# Editing a minibinder against a phage gp6-like connector protein

The target is a phage gp6-like head-tail connector protein from Rhodobacterales.

Target sequence: MTPYLVVPPATMPVDLAALKAHLRVDGYTDNAQIEALQAGAVAMLDGWGGALGRCILPQTWAIDVTGPGPHLLPFPDASDVAVTAEGGALSSVQRNGALGVSVEVQDASAGQDITITAQYALPDARRPAAEVLIKLIVGNWYENRESVVVGMSVNELPMAANALISALRWFRV

Starting minibinder: MSEEEEKIARIRRRQAEEYEEKAKKAKKFLEKARESGEVSDEEAEAVEELLDEIREEYYEEAEEAYEEWLESQ

Co-folded model of the target and the binder:
């Protein structure tokens, strides 16, 4: 199944002021470009299809599945799990295991269509590493912005960041 | 039963060793970024501490799996 976004993150992970300090940029002329570069970095790292395999800032995703489960959730770090069906809300039990986070829905019938919704966010202890990663990606793109216009794609993560991505990434087993 | 627990213990140890190699590469990258001024000393230390904590979690899981195998003997 493919998860779909219900509630997007409210903000970007790194304040514009913090990015500008990292880039050593004064003034406001490049603000929109710097914001767009962070948005691009986040899009490549965050959520479904992102390189980290997990969500950075609090956001809500849903999956549509059938029956009581167990159902494997699309990301780690799930909270506020809610299950709904045509007849209303159903009780559920979240389990953390070697394969990731799963949800069992005791009151669902074997053929019953249900929606499992959860909030996902990096634990606070991991947040600084995601911010450093974003700063490094944005810094690389910003310093090479003329190269990006001429022949490089903003859709590619800098190779220098791959070591840190690999160490922070969650893998589905 | 003890053969299955032996398999789990072996997998957990391998996972811990594989993570340690990833963490070493990430630390080398962070040191270069610190030296070039792309990250502050404080930022680099925070990420390195996180990498160490994750590594310790992997080794703790491996130790627990090993102890479970011993108890199953």
């Amino acid at each position: 199944m493919t998860p779909y976004l219900v509630v997007p993150p409210a903000t970007m992970p790194v304040d514009l002021a913090a990015l500008k300090a990292h880039l050593r940029v004064d003034g406001y002329t490049d603000n929109a470009q710097i914001e767009a570069l962070q948005a691009g970095a986040v899009a490549m790292l965050d959520g479904w299809g992102g390189a980290l395999g997990r969500c950075i800032l609090p956001q809500t995703w849903a999956i549509d599945v059938t029956g009581p489960g167990p159902h494997l959730l699309p990301f780690p770090d799930a909270s506020d799990v809610a299950v709904t069906a045509e007849g209303g809300a159903l009780s559920s039990v979240q389990r953390n295991g070697a394969l990731g986070v799963s949800v069992e829905v005791q009151d669902a019938s074997a053929g019953q269509d249900i929606t499992i919704t959860a909030q996902y966010a990096l634990p606070d202890a991991r947040r600084p590493a995601a911010e450093v990663l974003i700063k490094l990606i944005v810094g690389n793109w910003y310093e090479n912005r003329e190269s990006v216009v001429v022949g490089m794609s903003v859709n590619e993560l800098p190779m220098a960041a791959n070591a840190l991505i690999s160490a922070l990434r969650w893998f589905r087993v | 039963m003890s053969e299955e627990e032996e398999k789990i213990a072996r997998i957990r140890r391998r996972q811990a060793e594989e993570y340690e190699e990833k963490a070493k590469k990430a630390k080398k990258f962070l040191e270069k970024a610190r030296e070039s001024g792309e990250v502050s000393d404080e930022e680099a230390e925070a990420v390195e501490e996180l990498l160490d904590e994750i590594r310790e979690e992997y080794y703790e899981e491996a130790e627990e799996a090993y102890e479970e195998w011993l108890e199953s003997q």

Every structure here is a prediction, and each effect on binding comes from a computed interface score rather than an experiment.

## 1. Y19M+E38L

The binder's Tyr19 lies in helix 1 and Glu38 in the loop after it. Their partners are unknown, since the starting design cannot be reliably placed on the target. The mutant ranks lower and is equally hard to place, so the start remains the parent sequence.

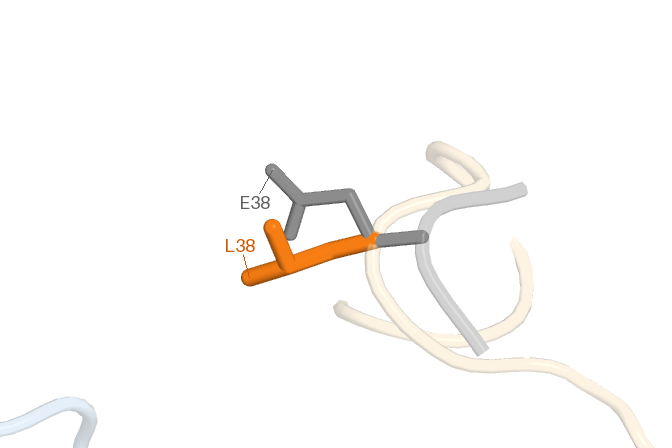
E38L, with the old binder laid onto the new pose, the old side chain gray and the new one orange; no target residue (blue in these close-ups) is near enough to draw. The close-ups each come from a single predicted structure, whose polar contacts are dashed; some don't hold up in repeat predictions, and the text doesn't count them.

## 2. Y19V+V47L

Tyr19 shrinks to valine while Val47, in helix 2, gains a carbon. This pair scores below the parent sequence. With neither version docking convincingly, contacts offer no explanation.

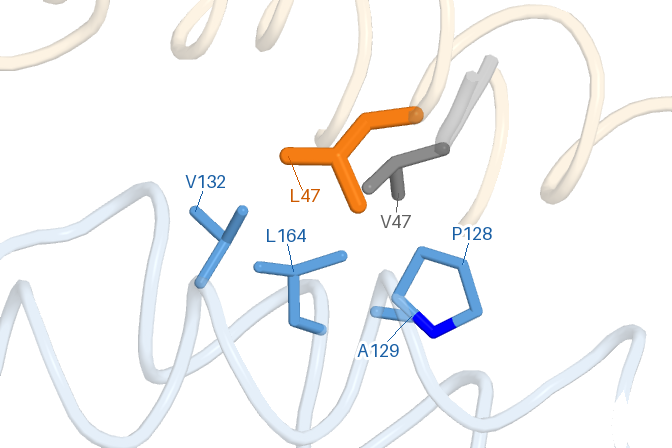
V47L beside the target's Pro128, Ala129, Val132 and Leu164.

## 3. Y19V+K22T

Valine at 19 now comes with threonine in place of Lys22, one turn along. The mutant underperforms in silico, its position still uncertain. Both new residues are beta-branched, which may weaken helix 1.

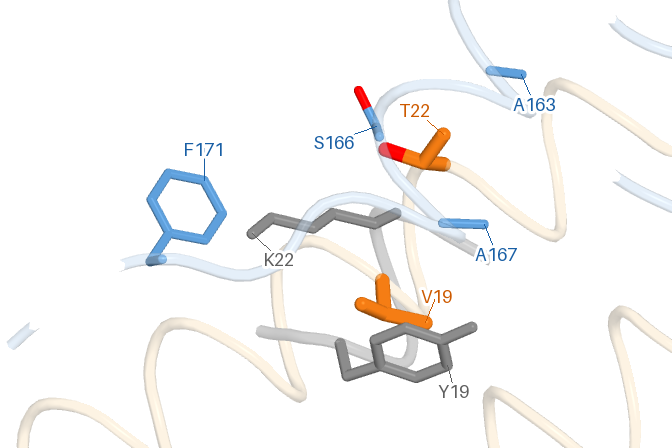
K22T and Y19V near the target's Ala163, Ser166, Ala167 and Phe171.

## 4. R12V+F29V

Two large helix 1 side chains, Arg12 and Phe29, become valines. The result is inferior by the score, and no dependable binding mode emerges to show why.

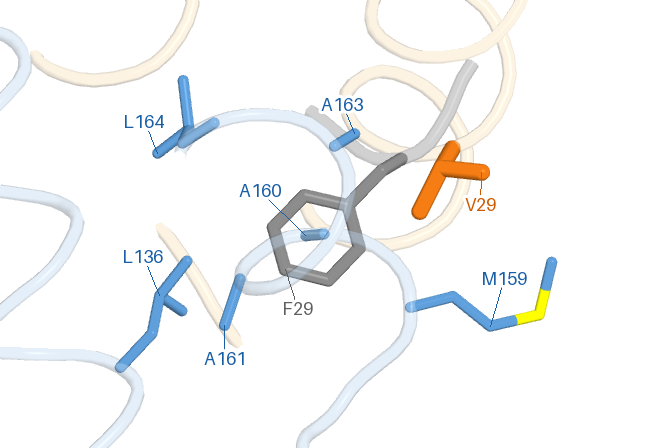
F29V with the target's Leu136, Met159, Ala160, Ala163 and Leu164.

## 5. K22E+A26L

The charge at Lys22 is reversed, and nearby Ala26 gains bulk. These edits are predicted to destabilize the complex. Its geometry stays unresolved, and the parent sequence is unchanged.

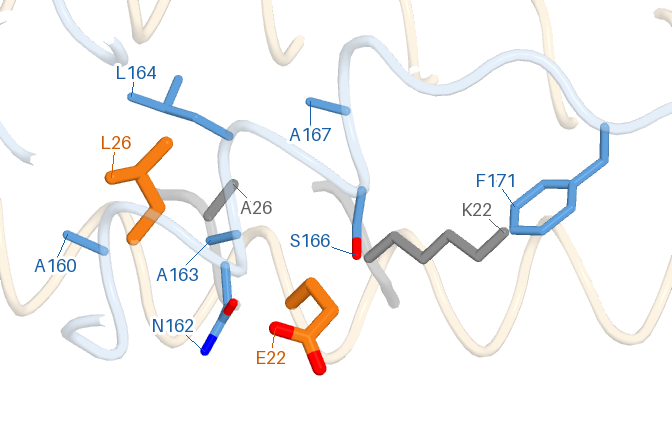
K22E and A26L near the target's Ala163, Ser166, Ala167 and Phe171.

## 6. R12E+F29Q

Arg12 turns acidic, and the ring of Phe29 gives way to a polar amide. The mutant ranks higher and becomes the parent sequence.

The binder now has a well-defined position. Its Glu12 rests against Ala98 in a target loop, and Gln29 lies across Met159, Ala160 and Ala163 on a target helix. Glutamine may suit this spot because its carbons can cover small nonpolar residues while its tip stays in water. Either edit could be responsible for the gain.

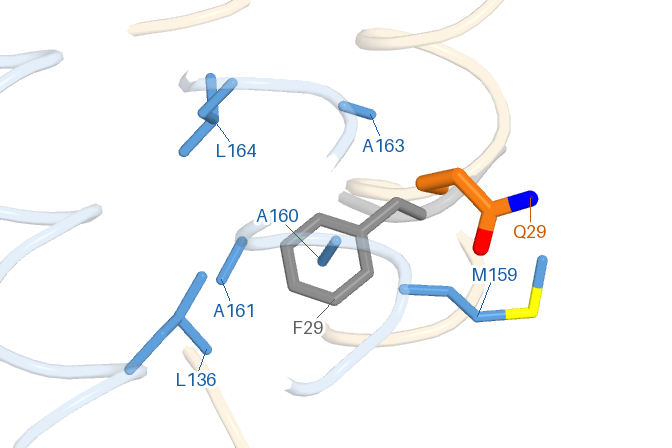
F29Q among the target's Leu136, Met159, Ala160, Ala163 and Leu164.

## 7. I11Y+L50Y

The binder's Ile11 grazes the target's Ala98, while Leu50, in helix 2, sits against Ala125, Arg126 and Ala129. With tyrosine at both positions, the design scores far below the parent sequence and loses its clear placement. The rings may be too large, particularly where helix meets helix at position 50.

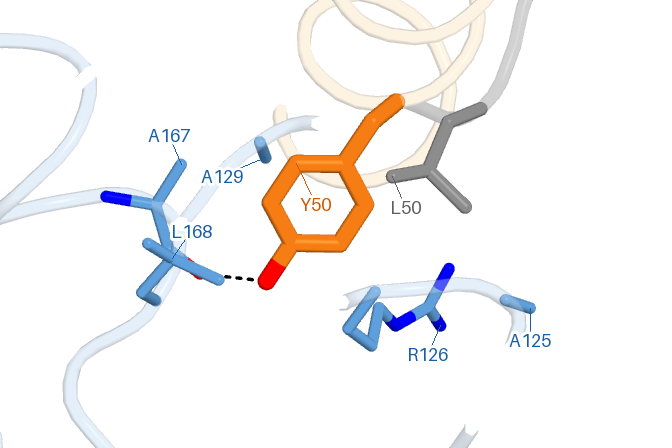
L50Y by the target's Ala125, Arg126, Ala129, Ala167 and Leu168.

## 8. E12K+Q29M

Glu12, next to the target's Ala98, becomes positive. Gln29, over Met159, Ala160 and Ala163, becomes a nonpolar residue of similar length. The mutant underperforms in silico, with no trustworthy contacts. Either the acid at 12 or the amide at 29 may matter beyond simply filling space.

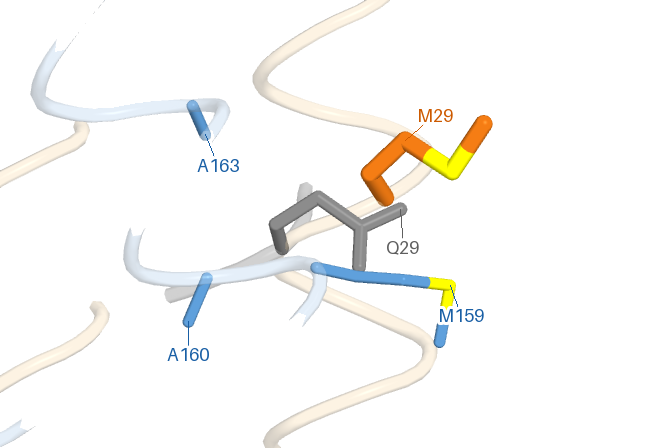
Q29M facing the target's Met159, Ala160 and Ala163.

## 9. K22E+Q29F

Lys22, which leans on the target's Ser166, becomes glutamate, and Gln29 reverts to phenylalanine beside Met159, Ala160 and Ala163. The design ranks much lower, and its docking becomes uncertain. Glu12 is still present, so it is not enough to secure the modelled interface against these two edits.

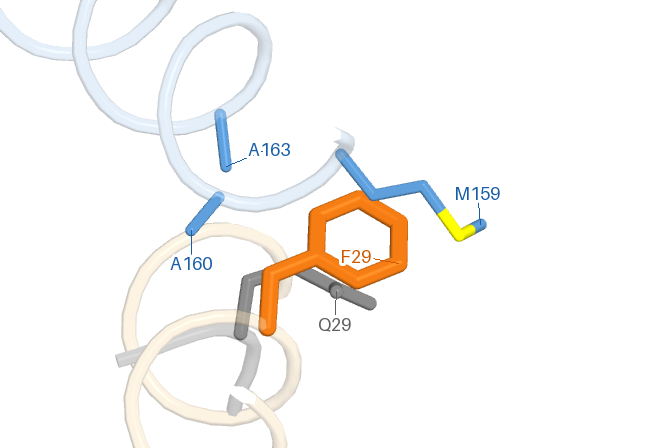
Q29F against the target's Met159, Ala160 and Ala163.

## 10. E12D+A26M

Glu12 keeps its charge but shortens beside the target's Ala98. Ala26, touching Ala163, grows into methionine. The pair is predicted to destabilize the complex severely, leaving no reliable arrangement. Two facing alanines imply closely spaced helices, which methionine could push apart. Aspartate is also a poorer helix former than glutamate.

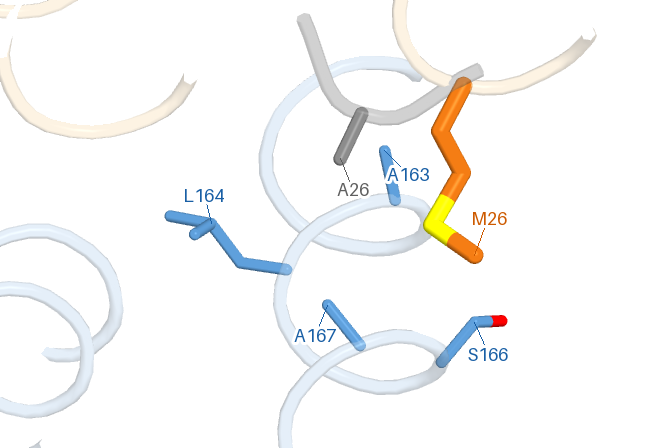
A26M near the target's Ala163, Leu164, Ser166 and Ala167.

## 11. I54M+E57S

Both helix 2 residues engage the target's Arg126, Ile54 through packing and Glu57 through a salt bridge. The mutant is inferior by the score and cannot be placed with confidence. Serine lacks the charge for that bridge, a plausible cost, though methionine may contribute.

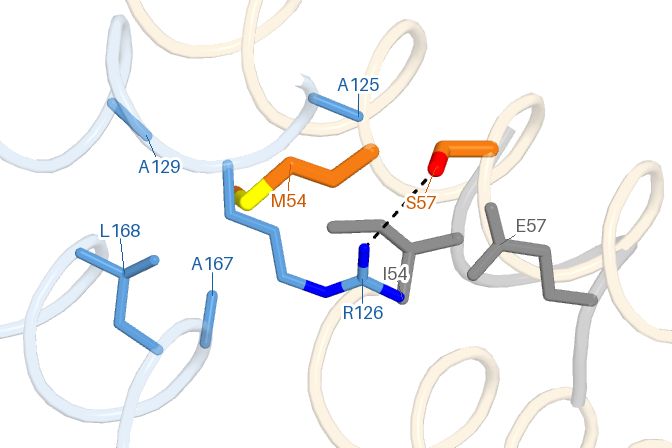
I54M and E57S around the target's Ala125, Arg126, Ala129 and Leu168.

## 12. E38H+L51V

The binder's Glu38 only brushes the target's His22, Leu136 and Pro158, and Leu51 in helix 2 just reaches Ala167. The mutant scores far below the parent sequence, without a settled orientation. Such faint contacts do not explain the drop; an effect on the binder's own fold is possible.

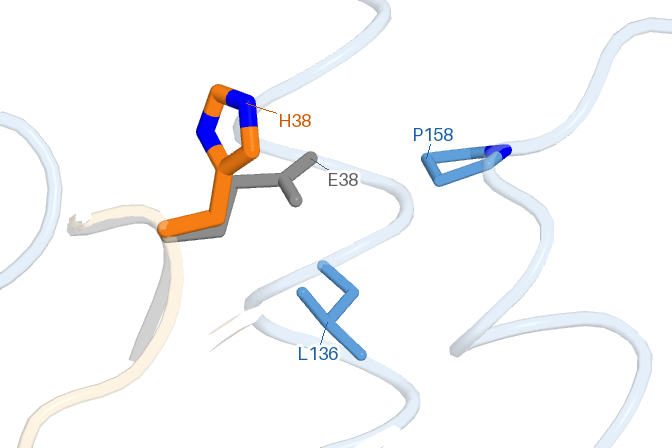
E38H, laid onto the earlier design's pose, near the target's Leu136 and Pro158.

## 13. I8T+K22N

Ile8, early in helix 1, has no lasting contact with the target, whereas Lys22 lies against Ser166. This mutant outperforms the parent sequence in silico and replaces it.

Asn22 keeps the packing and adds a hydrogen bond to the backbone of Ser166. The binder's Ile11 also picks up the target's Leu99, and Glu18 meets Phe171. A short amide that can reach the backbone probably helps seat the helix. Thr8 makes no steady contact, but an indirect contribution cannot be excluded.

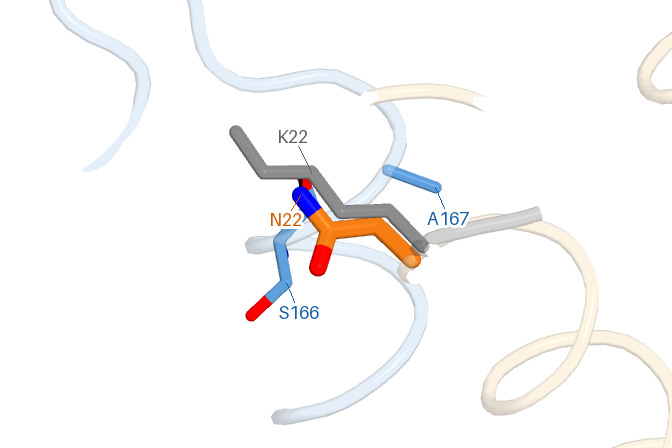
K22N next to the target's Ser166 and Ala167.

## 14. I11L+Q29L

Ile11 now touches the target's Ala98 and Leu99, and Gln29 still covers Met159, Ala160 and Ala163. Leucine at both sites ranks far lower, and the predicted arrangement becomes unreliable. This is another nonpolar replacement for Gln29 in a losing pair, although the altered branching at 11 could also matter.

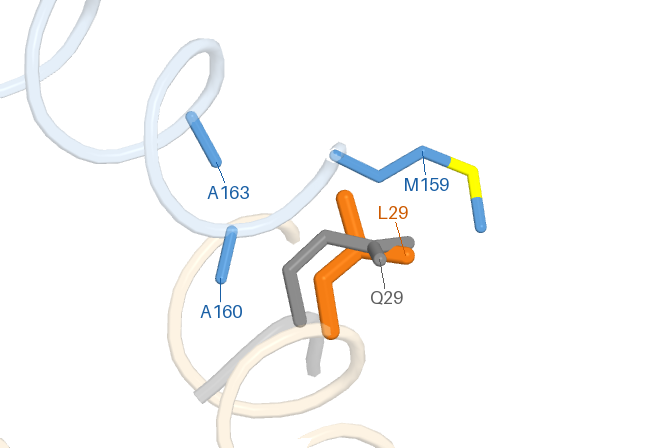
Q29L over the target's Met159, Ala160 and Ala163.

## 15. A23F+E38R

Ala23, in helix 1 and marginally in contact with the target's Ala167, gains a ring. Glu38, on the fringe of His22, Leu136 and Pro158, turns positive. By the score the mutant is greatly inferior, with no clear docking. Phenylalanine may crowd the helices, or the loop may prefer its acid.

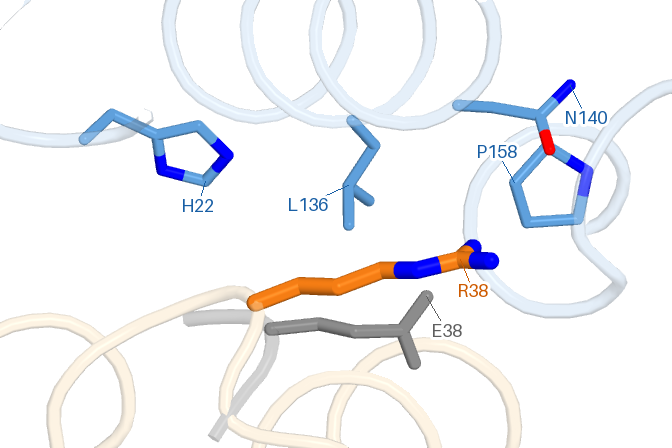
R38 of the E38R edit, laid onto the earlier design's pose, with the target's His22, Leu136, Asn140 and Pro158.

## 16. L30F+I54Y

Aromatics replace Leu30, which meets the target's Leu164 from helix 1, and Ile54, which meets Arg126. They are predicted to destabilize the complex strongly, and its geometry is again in doubt. As with the earlier ring additions, there may be too little room.

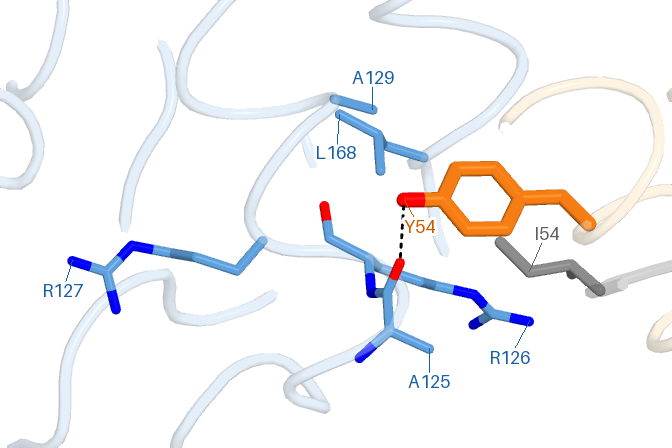
I54Y near the target's Ala125, Arg126, Arg127, Ala129 and Leu168.

## 17. L30I+L50I

Leu30, against the target's Leu164, and Leu50, against Ala125 and Arg126, change branching without changing size. The mutant scores far above the parent sequence and is kept.

Ile30 retains Leu164. Ile50 holds on to Arg126 and trades Ala125 for Pro128 and Ala129, while the binder's Gln15 gains contact with the target's Phe171. A closer match in shape, without extra bulk, is the likely reason, though the two edits cannot be separated.

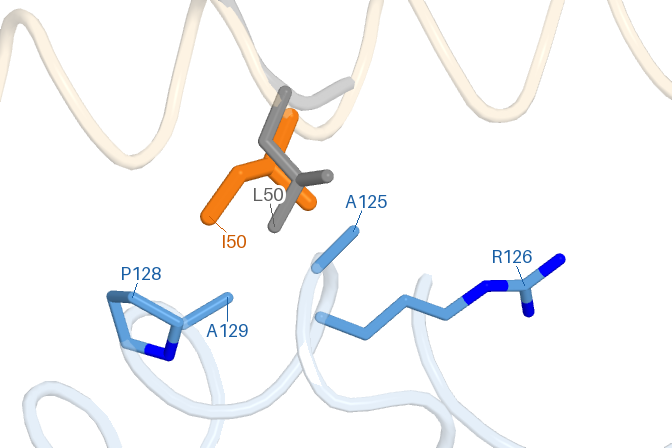
L50I with the target's Ala125, Arg126, Pro128 and Ala129.

## What the predictions favor

The best design carries I8T+R12E+K22N+F29Q+L30I+L50I. It ranks far higher than the start, and its interface is confidently predicted.

Final sequence: MSEEEEKTARIERRQAEEYEENAKKAKKQIEKARESGEVSDEEAEAVEEILDEIREEYYEEAEEAYEEWLESQ

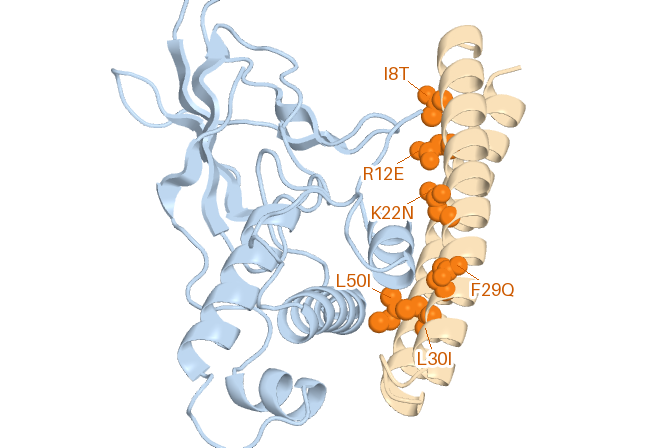
The final complex, with the target pale blue, the binder pale orange and side chains that differ from the start as orange spheres.

Binder helix 1 first meets the target's loops. Nonpolar Ile11 covers Ala98, Leu99 and Val173, with Glu12 also on Ala98. Gln15 hydrogen-bonds to the Ala98 backbone, and Arg14, Gln15 and Glu18 together pack around the target's Phe171 and Val173.

Further along, the predictions favor a close fit to the target helix spanning Met159 to Ala167. The binder offers Tyr19 to Ala167, the short amide of Asn22 to the Ser166 backbone, and tiny Ala26 to Ala163. Polar Gln29 lies over Met159, Ala160 and Ala163, with compact Ile30 on Leu164.

The binder's loop and helix 2 supply branched aliphatic residues: Val39 on the target's Leu136, Val47 on Ala129 and Val132, Ile50 on Arg126, Pro128 and Ala129, and Ile54 on Arg126. Acids flank this strip, with Glu43 pairing with the target's Lys135 and Glu57 with Arg126.

The predictions disfavor aromatics at binder positions 11, 23, 30, 50 and 54, bulk at 26, nonpolar residues at 29, and replacing Glu12, Glu38 or Glu57. Because every edit came in a pair, these preferences are inferences. Overall, the modelled interface favors snug aliphatic packing, well-placed amides and acids facing the target's positive charges.